The target is BolA-like protein 3 from Sauria.

Target sequence: GPGRDPEAAAGLVLRCGPWRSFTSRTDGEARVTRVLREKFPRASAIRVVDISGGCGAMYEVHVESEEFREKRMVQQHQMVNQALREEIKNMHGLRIFTSTPKP

Starting nanobody, numbered sequentially rather than by an antibody scheme: QVQLQESGGGLVQPGSSLRLSCAASGFTFSNYNMHWVRQAPGKGPEWVSSIVAEGDEINYATSVKGRFSISRDNPSKTLYLQMNSLRPEDSAVYYCAAVPSGVYIVGPHGYDYRGQGTQVTVSS

Predicted starting complex, target first:
Amino acid sequence: GPGRDPEAAAGLVLRCGPWRSFTSRTDGEARVTRVLREKFPRASAIRVVDISGGCGAMYEVHVESEEFREKRMVQQHQMVNQALREEIKNMHGLRIFTSTPKP
Amino acid sequence: QVQLQESGGGLVQPGSSLRLSCAASGFTFSNYNMHWVRQAPGKGPEWVSSIVAEGDEINYATSVKGRFSISRDNPSKTLYLQMNSLRPEDSAVYYCAAVPSGVYIVGPHGYDYRGQGTQVTVSS
């Protein structure tokens, strides 16, 4: 009983190529994760998800780091954007979330 | 079901003004950051402007800064774009687009919702 819209999850808006089957972590997700780990070595959590069905066109990234505390959200997002500036060249889009660890 | 419906486009002469509206329904408008994205024939989409859910942070593409003004009215669930000093290069289909607050979008893609667009044509 869905009184709930299917929110049209982000992946429904822009997809390229077939995406079905059971997917494991893609090489692209691993590469982006590695870059974020290198750029944010103190991050408490990093999550990278290919939201384009596995073809590497669209990613969603979450970075949790104490480095974001006392920074405005735009500054936090720009730090991630800058960290991924080379990788973004190969993407059609990127969704960035940032957070600070619970004290 | 989610709907974003743009209106207010038209054919105008250079130097004219237009005001676009985007009526939203089917989601909690005040929890979403809103954007305008445009696409000219034969070109890829181009981000134009954004306004956060609370309305207190606004950004513009360099090509429109000083000429365009974005605003929103959360009670009426409506997003606006005031376009002044229009130029032929502003001709495009203009789309409103939505993403949850707290999400930063890089590029003209990746929005949760996007409307069908309204055509703006600037020519003599």

The structures and the effects on binding described here all come from computational prediction, and none has been measured.

## Variant 1: Gly102Asn

The complex between the target and the binder bearing Gly102Asn is predicted to be much tighter than with the starting sequence. Gly102, in CDR3, only grazes target Met73, His77, Ile96 and Phe97. Asparagine rests against Met73, and its backbone hydrogen bonds to His77. Replacing a flexible glycine may steady the loop against this target helix. The variant becomes the parent sequence, on which further substitutions are made.

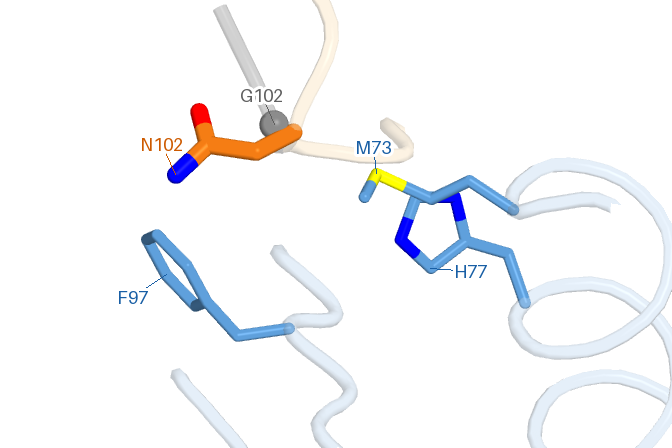
Gly102Asn, with the old residue in gray, the new side chain in orange and target Met73, His77 and Phe97 in blue. These views use one predicted model apiece and draw its polar contacts as dashes; the text follows the consensus of the predictions, so the two can differ.

## Variant 2: Tyr104Lys and Gly110Leu

Against the parent sequence, Tyr104Lys with Gly110Leu is predicted to lose heavily on binding. In the parent's CDR3, Tyr104 lies against target His77, Gln78, Asn81 and Ile96 and pairs its backbone with Ile96, while the Gly110 backbone hydrogen bonds to target Arg95. The variant cannot be placed reliably on the target. Either trading a ring for a charge or adding bulk at the glycine could be responsible, and neither is kept.

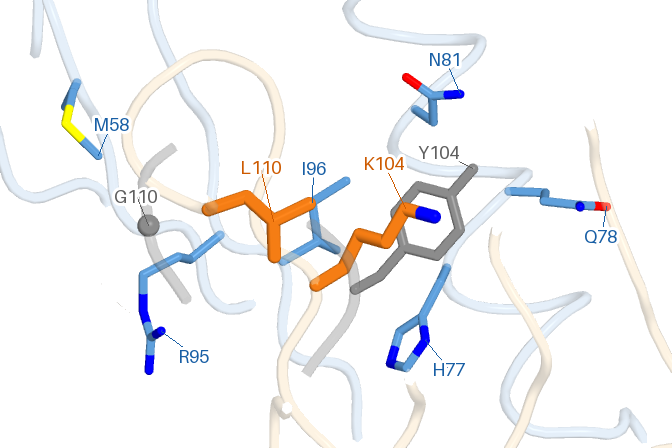
Tyr104Lys and Gly110Leu laid onto the parent's pose, with target Met58, His77, Gln78, Asn81, Arg95 and Ile96.

## Variant 3: Ser101Asn and Tyr104His

For the variant with Ser101Asn and Tyr104His, we'd expect binding on par with the parent sequence's. CDR3 position 101 stays peripheral, brushing target Met73 as either residue. His104 retains target His77 and Ile96, including the backbone pairing, gives up Gln78 and hydrogen bonds to Asn81. A smaller polar ring seems able to do much of the tyrosine's job, at least alongside Asn101. The parent sequence is unchanged.

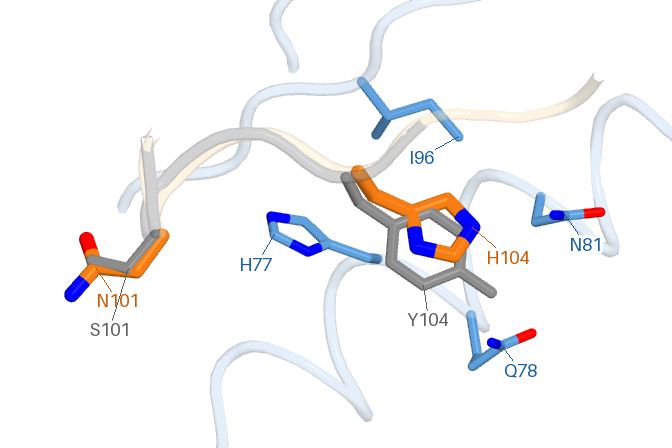
Tyr104His and Ser101Asn, with the parent laid onto the new pose beside target His77, Gln78, Asn81 and Ile96.

## Variant 4: Asp112Leu

With Asp112Leu, the modelled complex is likely far looser than with the parent sequence. Asp112 in CDR3 forms a salt bridge with target Arg95. Leucine has a similar branched shape but no charge, and the variant finds no dependable binding position. This suggests that pairing with the arginine helps anchor the loop, and Asp112 stays.

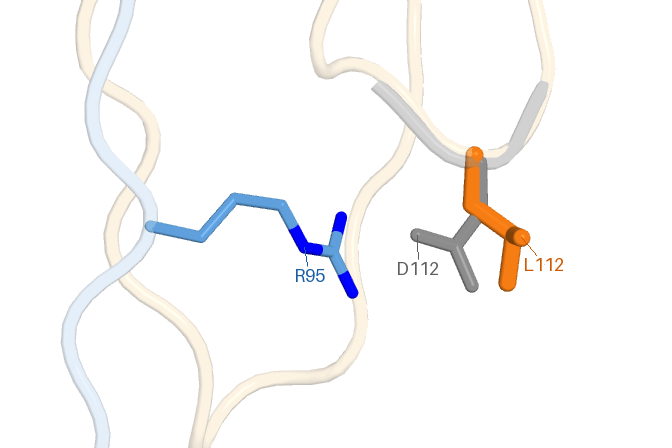
Asp112Leu laid onto the parent's pose, next to target Arg95.

## Variant 5: Gly110Phe

Against the parent sequence, Gly110Phe is expected to lose on binding. The binder's backbone hydrogen bond to target Arg95 survives, and the new ring meets target Ile51, Met58 and Arg95. Those contacts look favorable and do not explain the loss. Perhaps CDR3 needs a backbone geometry or a close approach that glycine allows more readily. The glycine is retained.

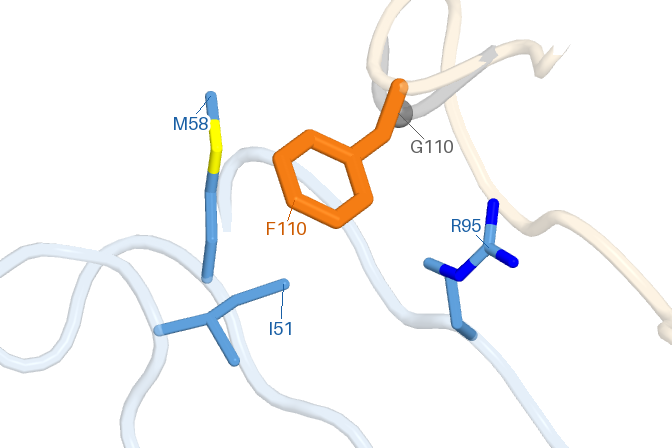
Gly110Phe with target Ile51, Met58 and Arg95.

## Variant 6: Gly110Tyr

For the Gly110Tyr variant, we'd expect binding to be much weaker than the parent sequence's. Tyrosine also reaches target Ile51 and Met58 and keeps the backbone hydrogen bond to Arg95, but it lacks phenylalanine's packing against that arginine. Binder Asn102 also comes away from target Met73, so accommodating the ring may disturb the other end of the loop. The substitution is dropped.

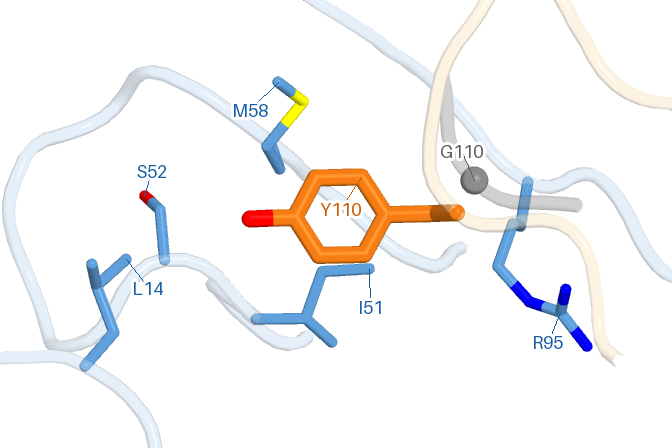
Gly110Tyr among target Leu14, Ile51, Ser52, Met58 and Arg95.

## Variant 7: Glu54Trp and Gly110Tyr

The binder bearing Glu54Trp and Gly110Tyr is predicted to form a far looser complex than the parent sequence does. In the parent, Glu54 of CDR2 makes only glancing contact with target Arg72, and Gly110 hydrogen bonds to target Arg95. The variant's placement is too uncertain to read new contacts from. Gly110Tyr alone already brings a large predicted loss, so we learn little about the tryptophan. Neither is carried forward.

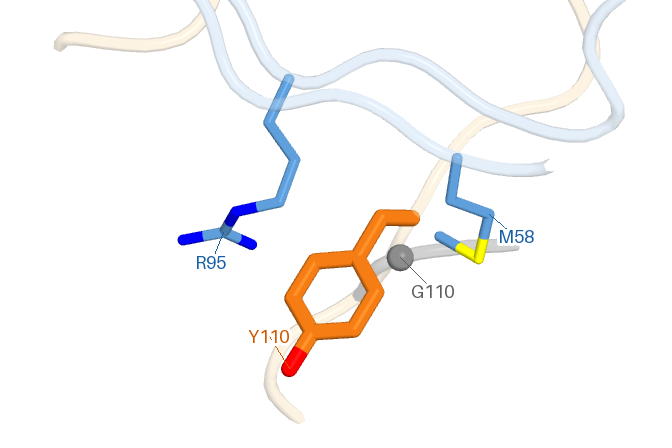
Gly110Tyr in the double variant, laid onto the parent's pose with target Met58 and Arg95.

## Variant 8: His109Asp

Against the parent sequence, His109Asp likely ties on predicted binding. His109 in CDR3 sits against target Met58 and His92, whereas the shorter aspartate reaches only His92. Losing the ring and adding a negative charge has no clear net cost, which suggests a tolerant position. The parent sequence stands.

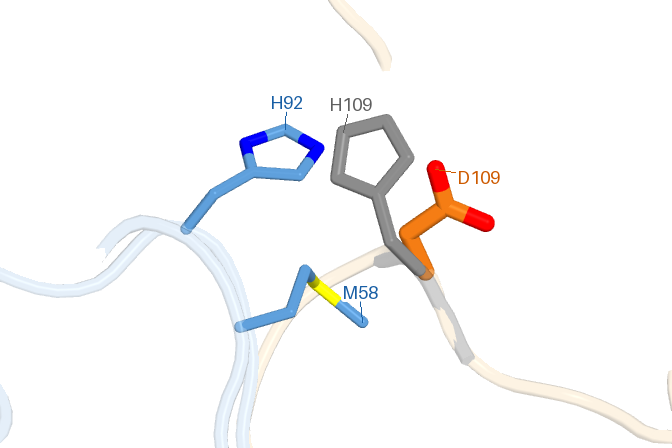
His109Asp beside target Met58 and His92.

## Variant 9: Ile105Val and His109Tyr

For the variant with Ile105Val and His109Tyr, we'd expect binding to be much stronger than the parent sequence's. Ile105 in CDR3 leans on target Arg95, while the smaller valine only skims Leu94 and Arg95. Tyr109 keeps target Met58 and His92 and adds Leu12 and Leu14, in a loop near the target's N-terminus. The gain could come from this wider hydrophobic contact, from extra room around Arg95, or from both. The pair enters the parent sequence together.

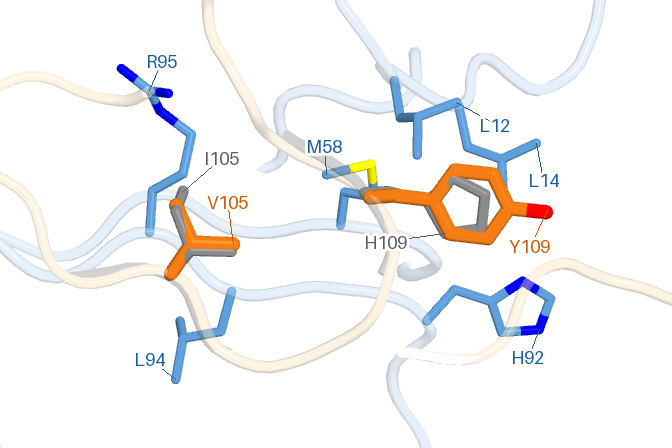
His109Tyr and Ile105Val, with the previous binder laid onto the new pose among target Leu12, Leu14, Met58, His92, Leu94 and Arg95.

## Variant 10: Val106Met

With Val106Met, the complex is predicted to be far looser than with the parent sequence. Val106 in CDR3 nestles against target Ile88 and Leu94 and pairs its backbone with Leu94. Methionine preserves all this and adds target Gly93, so the contacts give no obvious reason for the loss. A compact, beta-branched valine may be better at holding the extended backbone that pairs with the target strand. Val106 stays.

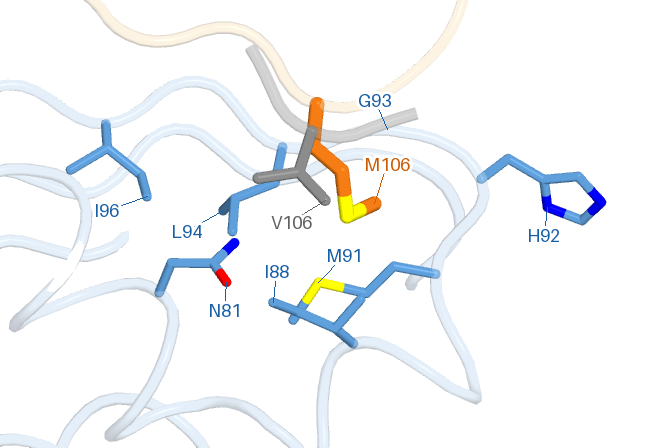
Val106Met with target residues including Asn81, Ile88, Gly93, Leu94 and Ile96.

## Variant 11: Glu57Tyr

Against the parent sequence, Glu57Tyr is predicted to win on binding. Glu57 in CDR2 contacts target Val74, and tyrosine extends that contact to Gln78, a turn along the same helix. An aromatic ring is plausibly a better neighbor for valine than a carboxylate is.

Elsewhere, binder Tyr104 loses target Asn81, while in the framework Pro45 meets target Ala10 and Arg114 hydrogen bonds to that alanine's backbone. The benefit may therefore not be wholly local. Tyr57 joins the parent sequence.

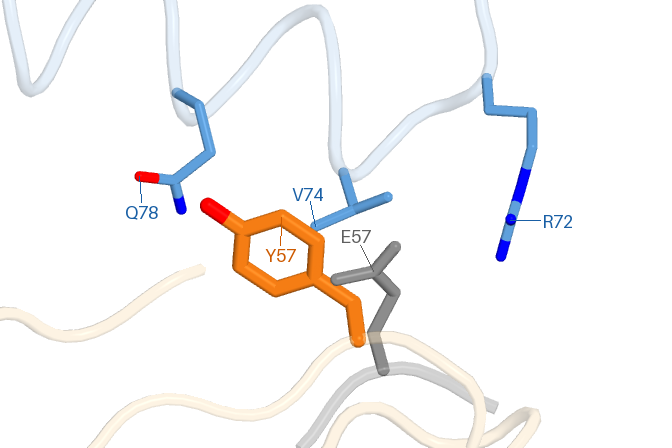
Glu57Tyr with target Arg72, Val74 and Gln78.

## Variant 12: Val99Trp

For the Val99Trp variant, we'd expect much weaker binding than the parent sequence's. Either residue, early in CDR3, makes only marginal contact with target Arg95, but with tryptophan the binder shifts on the target. Binder Pro45 leaves target Ala10, and binder Gly110 and Tyr111 lose their backbone hydrogen bonds to target Leu12 and Gly11, respectively. The bulky indole seems to disrupt the fit with the N-terminal loop, and it is not kept.

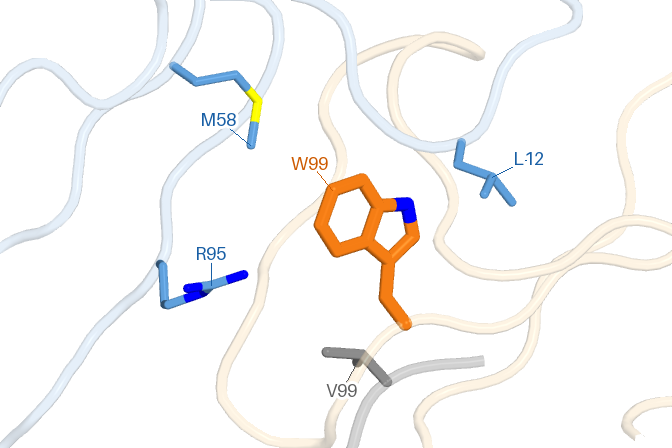
Val99Trp near target Leu12, Met58 and Arg95.

## Variant 13: Pro108Lys

The modelled complex bearing Pro108Lys is likely about as tight as with the parent sequence. Pro108 in CDR3 makes a backbone hydrogen bond with target Gly11. Lysine instead lies against target His92, whose backbone now pairs with those of binder Lys108 and Tyr109. This looks like an even exchange of contacts, and the parent sequence keeps its proline.

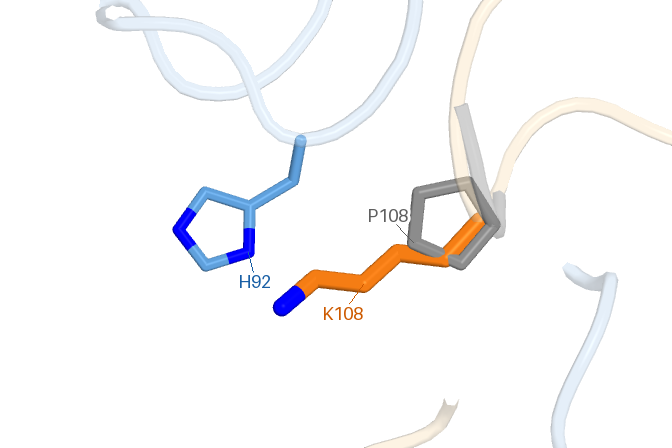
Pro108Lys beside target His92.

## Variant 14: Glu54Asp and Val106Glu

Against the parent sequence, Glu54Asp with Val106Glu is predicted to lose by a wide margin. In the current parent, binder Glu54 forms a salt bridge with target Arg72, whereas the shorter aspartate has no consistent partner. Glu106 keeps target Ile88 and the backbone pairing with Leu94 and hydrogen bonds to Asn81, but loses valine's packing against Leu94.

Binder Pro45, Val52 and Tyr57 also part from target Ala10, Val74 and Gln78, respectively, although binder Tyr104 gains Asn81 and Arg114 gains Leu12. Both the broken salt bridge and a charge at a hydrophobic site are plausible causes, and neither substitution is kept.

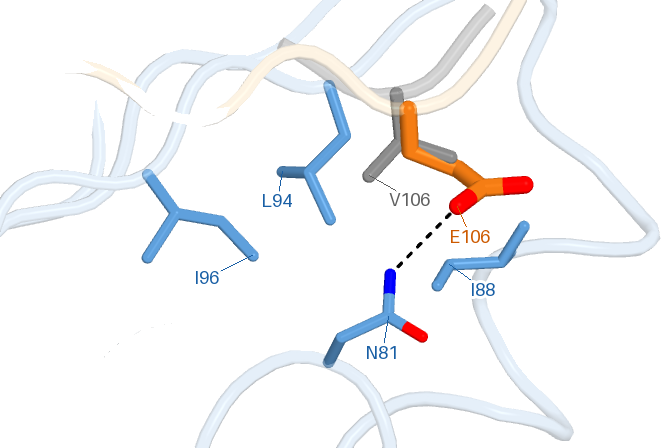
Val106Glu with target Asn81, Ile88, Leu94 and Ile96.

## Variant 15: Val105Met

For the Val105Met variant, we'd expect binding to be weaker than the parent sequence's. Methionine presses against target Arg95, which valine hardly reaches, and binder Tyr104 regains target Asn81. However, binder Pro45, Val52 and Tyr111 lose their packing with target Ala10, Val74 and Gly11, respectively. A longer side chain here may buy local contact at the expense of the overall fit. Val105 remains.

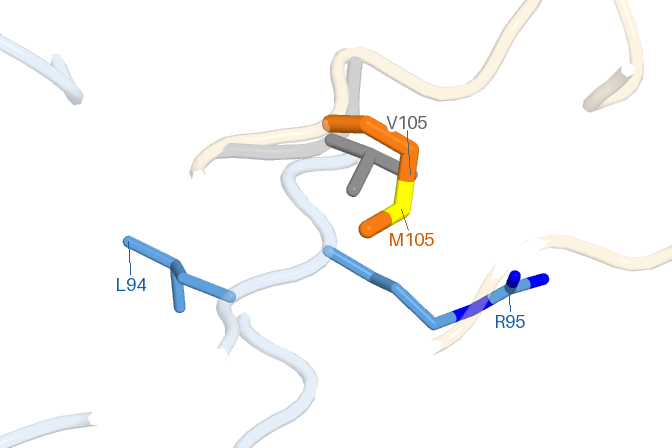
Val105Met next to target Leu94 and Arg95.

## Variant 16: Val106Phe

The complex with the binder bearing Val106Phe is predicted to be looser than with the parent sequence. Phenylalanine retains target Ile88 and the backbone pairing with Leu94, but no longer packs against that leucine. Binder Pro45, Tyr111 and Arg114 lose interactions with target Ala10 and Gly11, though Arg114 picks up target Leu12. As with methionine, hydrophobicity alone seems insufficient, which points to valine's shape. The parent sequence keeps Val106.

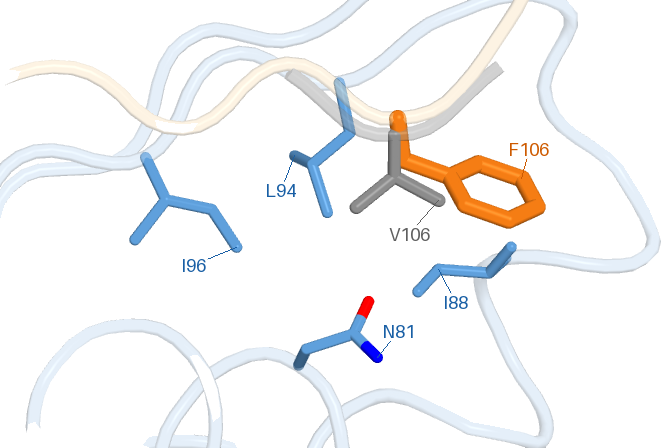
Val106Phe with target Asn81, Ile88, Leu94 and Ile96.

## Variant 17: Tyr109Ile

Against the parent sequence, Tyr109Ile is expected to tie on binding. Tyrosine spans target Ala10, Leu12, Leu14, Met58 and His92, while isoleucine holds only Met58 and His92. Binder Pro45 also leaves target Ala10, and binder Gly110 and Tyr111 lose their backbone hydrogen bonds to the same loop. The tie despite these losses suggests that the target's N-terminal loop contributes less than it appears to, and cautions against using it to explain earlier outcomes. Tyr109 is retained.

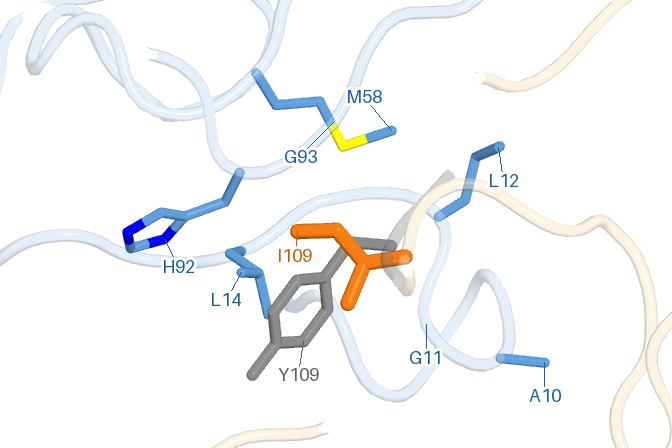
Tyr109Ile with target residues including Ala10, Leu12, Leu14, Met58 and His92.

## What the predictions favor

The best design overall is variant 11, which carries Glu57Tyr, Gly102Asn, Ile105Val and His109Tyr. It is predicted to bind much more strongly than the starting nanobody, and its interface is modelled with confidence.

Final sequence: QVQLQESGGGLVQPGSSLRLSCAASGFTFSNYNMHWVRQAPGKGPEWVSSIVAEGDYINYATSVKGRFSISRDNPSKTLYLQMNSLRPEDSAVYYCAAVPSNVYVVGPYGYDYRGQGTQVTVSS

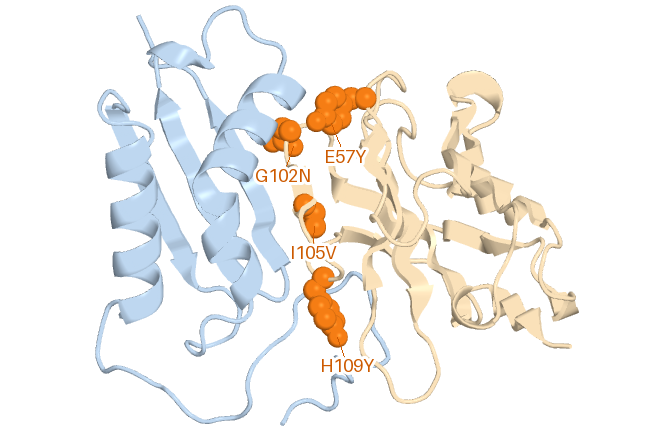
The whole final complex, with the target in pale blue, the binder in pale orange and the side chains that differ from the start as orange spheres.

The predictions favor a CDR3 that runs along the target's strand, pairing the backbones of binder Tyr104 and Val106 with target Ile96 and Leu94. Position 104 appears to suit a ring, either tyrosine or histidine, and 106 prefers valine to the longer or bulkier residues tried. Target Arg95 is a focal point, engaged by the charge of binder Asp112, the backbone of Gly110 and the side chain of Val103, which was never varied.

On the neighboring target helix, the predictions favor asparagine over glycine at binder position 102 and tyrosine over glutamate at 57. Binder Glu54 and Asp56 form salt bridges with target Arg72, though their contribution was never isolated. Valine is preferred to methionine at binder position 105, while 101, 108 and 109 tolerate the changes tried.

The predictions argue against removing the charge at binder position 112, replacing Gly110 with a large residue, or adding bulk at 99, 105 or 106. Several larger side chains gain local contacts and still weaken predicted binding, so preserving the fit of CDR3 appears to matter more than touching more of the target.